An antibody Fv against a Deinococcus PadR family regulator

Our target is a PadR family transcriptional regulator from Deinococcus. The site spans two strands, the loop between them and neighbouring helices, mixing acidic side chains with nonpolar patches.

Here is the target: MNPLKSGTLDLALLAALQDQPRYGLDILRHVNERSGGLFDLREGSLYPALHRLVKAGWIESDWQPSDRGGAPRKVYQLTDDGREALHAKRQEWQTLRGALDALLIRALLRRTPTRRSA

And here is the starting Fv: VH: EVQLVQSGAEVKKPGSSVKVSCKASGGIFSGYSISWVRQAPGQGLEWMGAIQIIYGTTNYAQKFQGRVTITADESTSTAYMELSSLRSEDTAVYYCARGTRFGLMLRYWGQGTLVTVSS VL: NFMLTQPHSVSESPGKTVTISCTRSSGNIGYANVQWYQQRPGSAPTTVIYEDVFRFSGVPDRFSGSIDSSSNSASLTISGLKTEDEADYYCQSADHFLKQIVFGGGTKLTVL

Numbering runs sequentially along each chain, rather than by an antibody scheme. Every structure and binding effect I describe is computed, not measured. We compare each variant with the working design, the best so far.

1. I'd call heavy-chain I28T with T100N a predicted winner for binding. Residue 28 keeps its backbone hydrogen bond to target Asp80, while residue 100 stays against target Glu60 but loses its hydrogen bond to Asp62. Heavy-chain Phe102 picks up target Gln77. These contacts don't readily explain the gain, and I can't credit either change alone. Both carry forward.

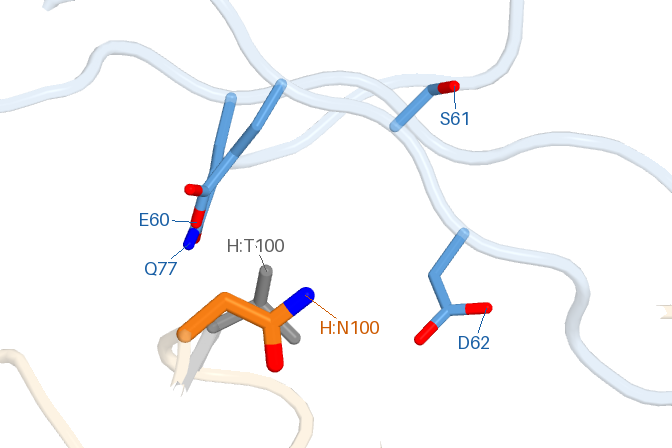
Heavy-chain T100N, with the old side chain gray, the new one orange, and target Glu60, Ser61, Asp62 and Gln77 blue. Here and below, any dashes link polar atoms that lie close in one sampled model; only those that persist from model to model count as bonds in the text.

2. With heavy-chain F102S and light-chain A32P, the binder is predicted to bind far less tightly. Phe102 lies against target Asp62, Val75 and Gln77, and Ala32 grazes target Trp63, but the variant cannot be placed reliably. Losing the ring could cost packing, or proline could distort its loop. We keep neither.

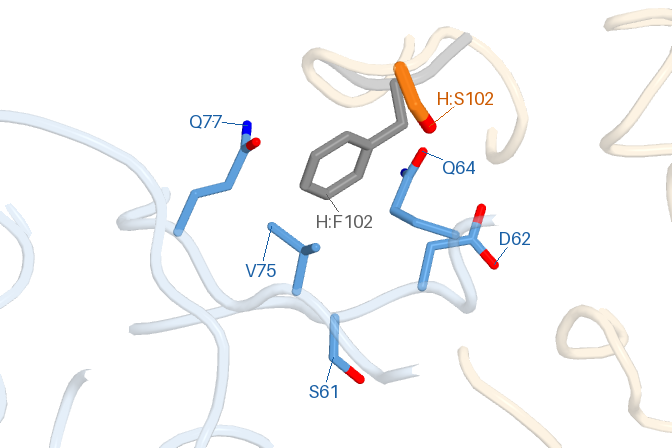
Heavy-chain F102S beside target Asp62, Gln64, Val75 and Gln77.

3. With heavy-chain N100T and light-chain F54M in place, the binder falls far below the working design in predicted binding. Beforehand, Asn100 touches target Glu60, and Phe54 covers His51, Val54 and Lys55 on a target helix. Afterwards, there is no trustworthy structure to inspect. Flexible methionine may replace a flat ring poorly, though this pair cannot establish that. Both are dropped.

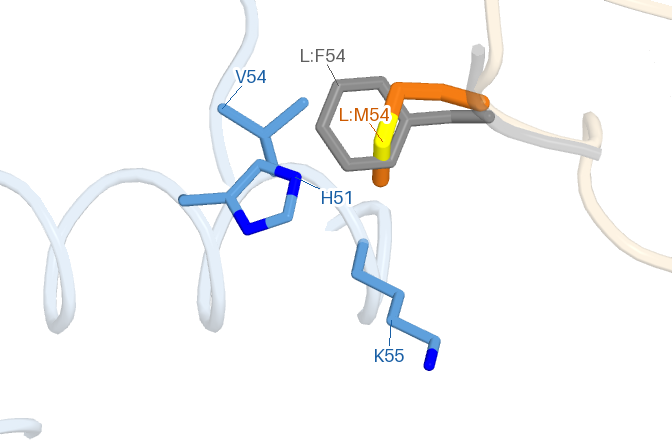
Light-chain F54M beside target His51, Val54 and Lys55.

4. Were the binder to take on heavy-chain M105S, we would expect improved binding. Methionine only brushes target Ser61, and serine only brushes Asp62. Nearby, however, heavy-chain Asn100 gains a hydrogen bond to target Asp62 and heavy-chain Leu104 settles against it, although heavy-chain Arg107 loses its salt bridge to target Glu60. I infer that a smaller residue lets the loop sit better. Serine stays.

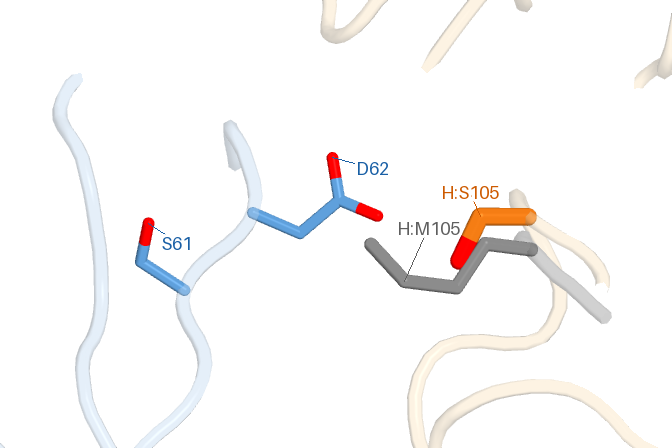
Heavy-chain M105S near target Ser61 and Asp62.

5. I'd call heavy-chain Y32W with light-chain K99R a loser for predicted binding. Tyr32 rests on target Asp80 and hydrogen-bonds to both its backbone and side chain; tryptophan retains only the side-chain bond. Lys99 hydrogen-bonds to target Gln64, whereas arginine finds no lasting partner. Either loss could matter, and we keep neither change.

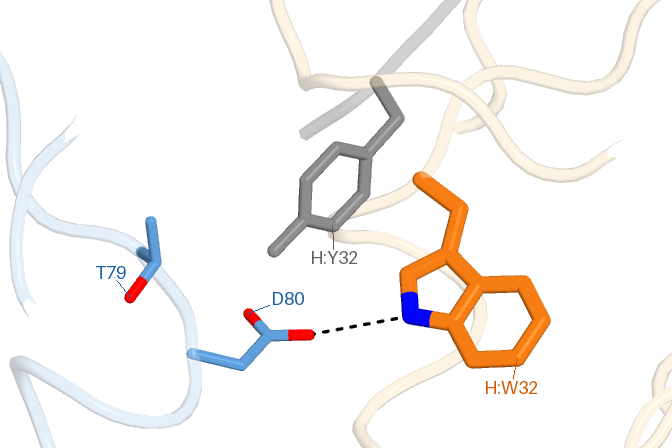
Heavy-chain Y32W beside target Thr79 and Asp80.

6. With heavy-chain N100T alone, the modelled binder appears to hold the target more tightly. Like asparagine, threonine touches target Glu60 and hydrogen-bonds to Asp62. But heavy-chain Arg107 regains its salt bridge, and the heavy-chain Phe102 backbone now bonds to target Asp62, so branched threonine may organize the loop better. We adopt it, and suspicion in variant 3 shifts toward F54M, although the background differs.

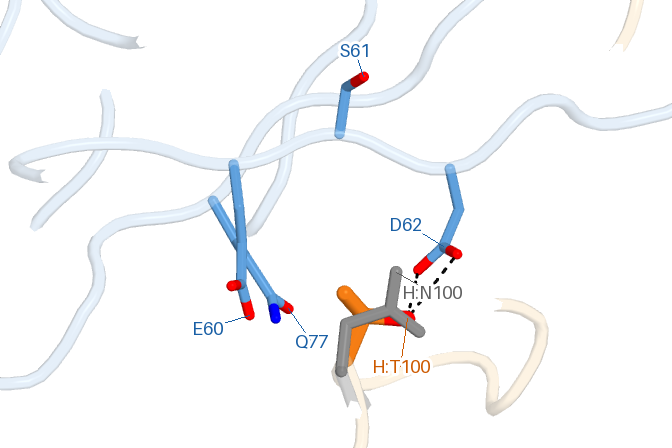
Heavy-chain N100T among target Glu60, Ser61, Asp62 and Gln77.

7. With heavy-chain G31R and light-chain H96V in place, the binder is predicted to outperform the working design. Where glycine has no stable contact, arginine lies against target Arg83, despite their like charges. Valine keeps histidine's contacts with target Trp63, Gln64, Pro65 and Pro72, and neighbouring light-chain residues add packing. A nonpolar side chain plausibly suits this patch of rings, but the credit belongs to the pair. Both carry forward.

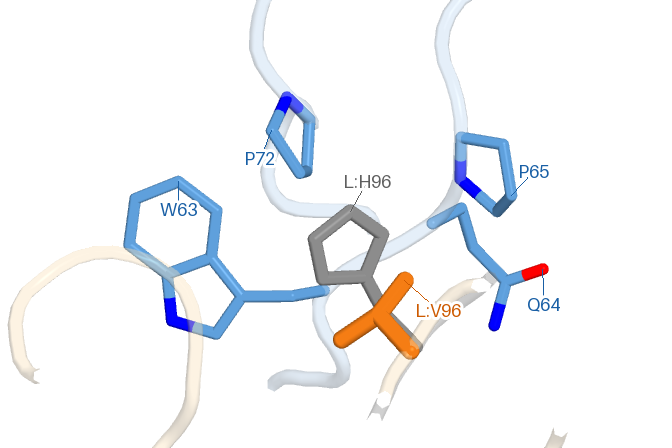
Light-chain H96V beside target Trp63, Gln64, Pro65 and Pro72.

8. Were the binder to take on heavy-chain T100S and light-chain N33R, the result would be a large predicted loss of binding. Thr100 engages target Glu60 and Asp62, while Asn33 hydrogen-bonds to target Ser61 and Trp63. The variant has no dependable binding geometry. Long arginine may not fit asparagine's place, and serine gives up a methyl group; I can't separate those effects. We discard both.

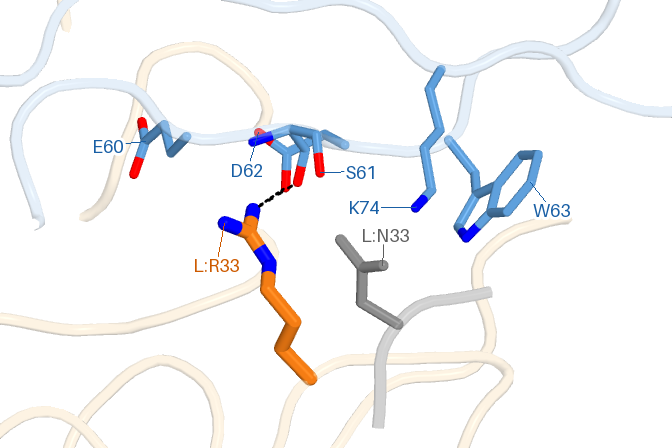
Light-chain N33R near target Glu60, Ser61, Asp62, Trp63 and Lys74.

9. I'd call heavy-chain S105D a loser for computed binding, by a wide margin. Where serine grazes target Asp62, aspartate brings a second negative charge. Heavy-chain Thr100 loses its bond to that residue, and heavy-chain Arg98 its salt bridge to target Asp80, although heavy-chain Arg31 gains one there. Repulsion probably unsettles the loop, so we retain serine.

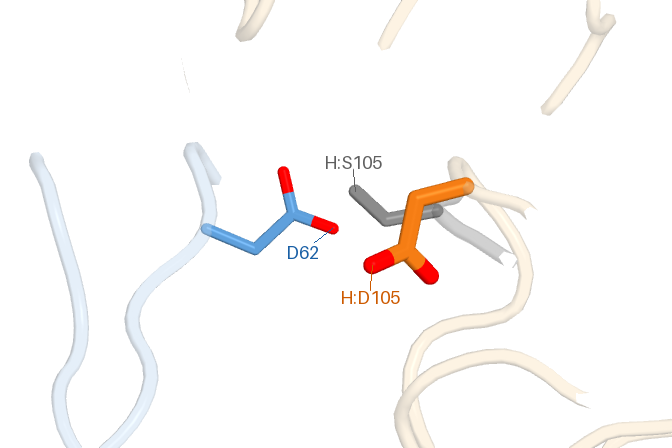
Heavy-chain S105D beside target Asp62.

10. With light-chain Y50F, the binder is predicted to bind about as tightly. This framework tyrosine hydrogen-bonds to the backbone of target Val54 and Lys55. Phenylalanine, lacking the hydroxyl, simply leans on Val54. Those bonds seem to offer little net benefit, perhaps because water can replace them. The working design stands.

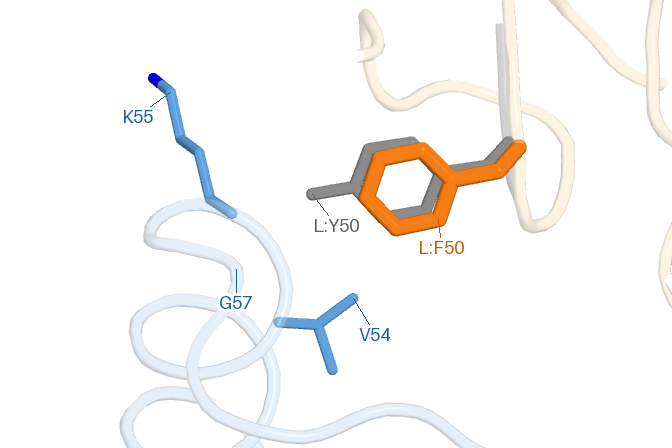
Light-chain Y50F near target Val54, Lys55 and Gly57.

11. With heavy-chain R31Y in place, the binder roughly matches the working design in predicted binding. Tyrosine preserves the packing against target Arg83 and removes the like-charge pairing. That suggests the repulsion costs little here, and either side chain supplies adequate surface. Arginine stays.

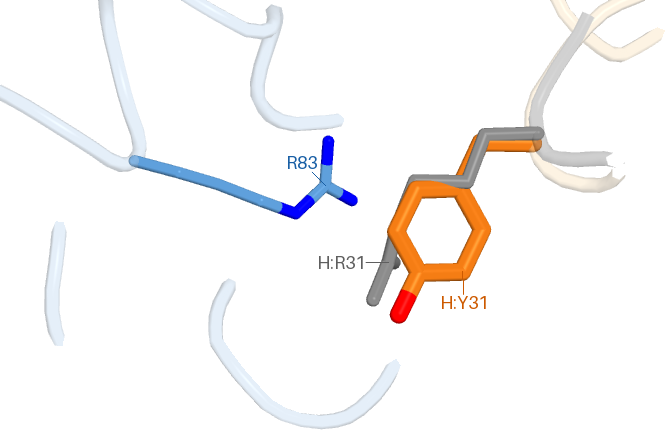
Heavy-chain R31Y beside target Arg83.

12. Were the binder to take on light-chain Y50N, we would expect essentially no change in binding. The bonds to the target backbone at Val54 and Lys55 disappear again, and the shorter asparagine makes no persistent contact. Even the ring looks dispensable, but with nothing gained we keep tyrosine.

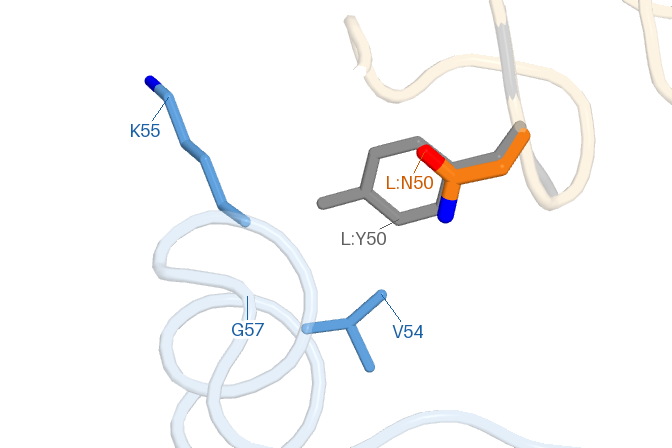
Light-chain Y50N near target Val54, Lys55 and Gly57.

13. I'd call heavy-chain F102Y neutral for predicted binding. Tyrosine gives up contact with target Pro21 but still lies against Asp62, Gln64 and Val75, with its backbone bond to Asp62 intact. The shared ring and backbone seem to do the work. Phenylalanine remains.

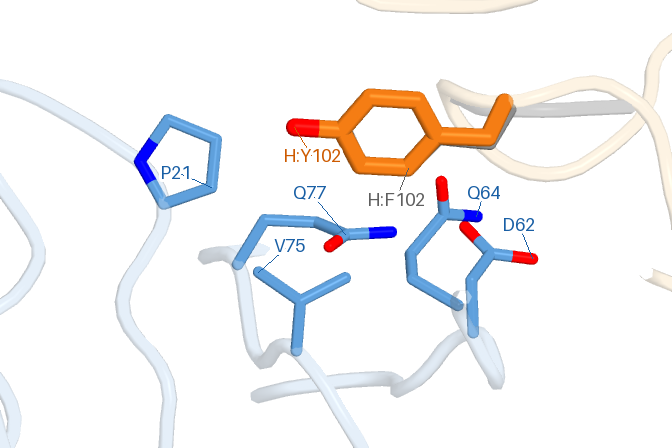
Heavy-chain F102Y among target Pro21, Asp62, Gln64, Val75 and Gln77.

14. With light-chain Y31F, modelled binding appears about as tight. Either ring nestles against target Trp63, Ala71 and Pro72, a largely nonpolar patch that apparently has little use for the hydroxyl. We stay with tyrosine.

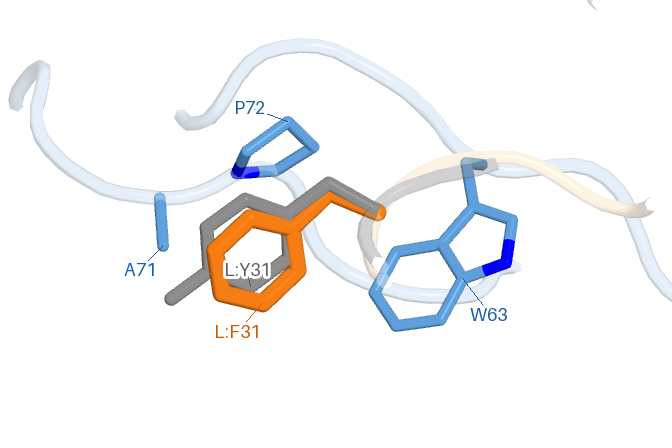
Light-chain Y31F beside target Trp63, Ala71 and Pro72.

15. With heavy-chain S105Y in place, the binder is predicted to underperform the working design. Tyrosine presses on target Asp62, which serine hardly reaches. Yet heavy-chain Phe102 and light-chain Asn33 each lose a hydrogen bond to that target strand, and heavy-chain Arg107 loses its salt bridge. Bulk here probably displaces more useful neighbours, so serine stays.

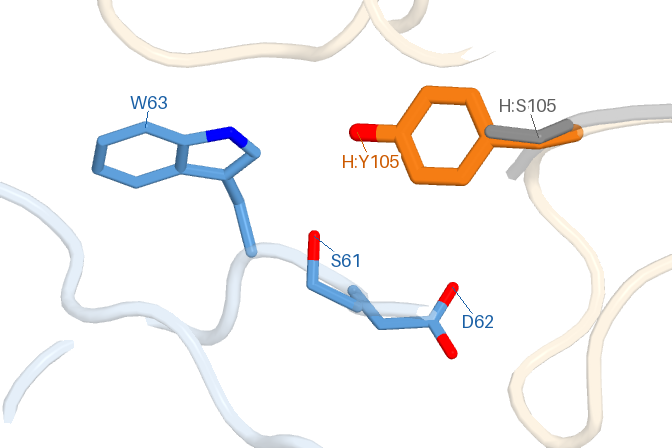
Heavy-chain S105Y near target Ser61, Asp62 and Trp63.

16. Were the binder to take on light-chain F54Q, the computed result would be weaker binding. Phenylalanine spans target His51, Val54 and Lys55, whereas glutamine reaches only Val54. Light-chain Asn33 and Tyr50 also lose hydrogen bonds. This helix seems to prefer a broad aromatic face, consistent with variant 3, and we retain phenylalanine.

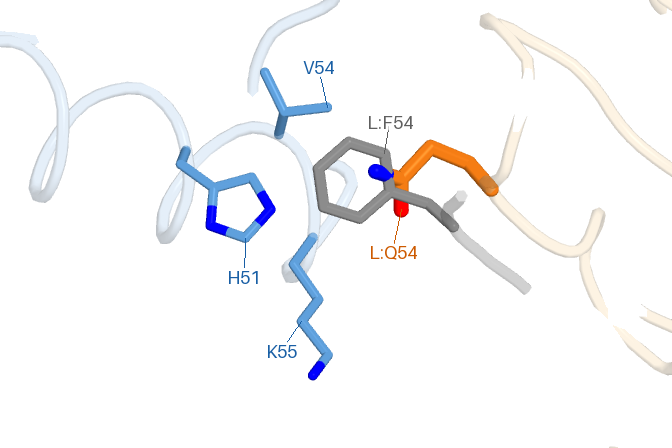
Light-chain F54Q beside target His51, Val54 and Lys55.

The best design overall is variant 7, predicted to bind far better than the start. It carries heavy-chain I28T, G31R and M105S and light-chain H96V, with heavy-chain position 100 back at threonine.

Here is its sequence: VH: EVQLVQSGAEVKKPGSSVKVSCKASGGTFSRYSISWVRQAPGQGLEWMGAIQIIYGTTNYAQKFQGRVTITADESTSTAYMELSSLRSEDTAVYYCARGTRFGLSLRYWGQGTLVTVSS VL: NFMLTQPHSVSESPGKTVTISCTRSSGNIGYANVQWYQQRPGSAPTTVIYEDVFRFSGVPDRFSGSIDSSSNSASLTISGLKTEDEADYYCQSADVFLKQIVFGGGTKLTVL

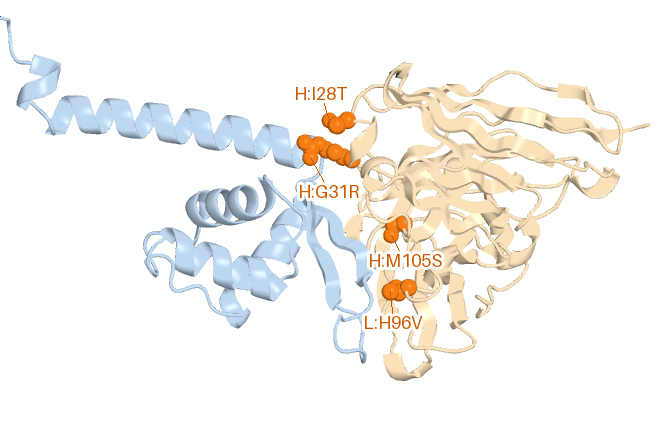
The whole final complex, with the target pale blue, the binder pale orange, and side chains that differ from the start as orange spheres.

So what does this target want? Along its acidic strand, at Glu60 and Asp62, the predictions favor heavy-chain threonine at 100, an aromatic ring at 102 and a small, uncharged residue at 105, with Arg107 supplying a salt bridge. Target Asp80 is held by heavy-chain Thr28, Tyr32 and Arg98, and target Ser61 by light-chain Asn33 and Glu51, though none of these polar partners is tested alone.

For packing, the predictions favor light-chain Phe54 against the target helix. Around target Trp63 and Pro72, they support a ring at light-chain 31, alongside nonpolar light-chain Val96 and Phe97, although valine's benefit is seen only in a pair. Light-chain 50 is tolerant, and heavy-chain 31 accepts arginine or tyrosine.

They argue against negative charge or bulk at heavy-chain 105, and against giving up the ring at light-chain 54. Paired changes also counsel caution about shrinking heavy-chain Phe102 or enlarging heavy-chain Tyr32 or light-chain Asn33.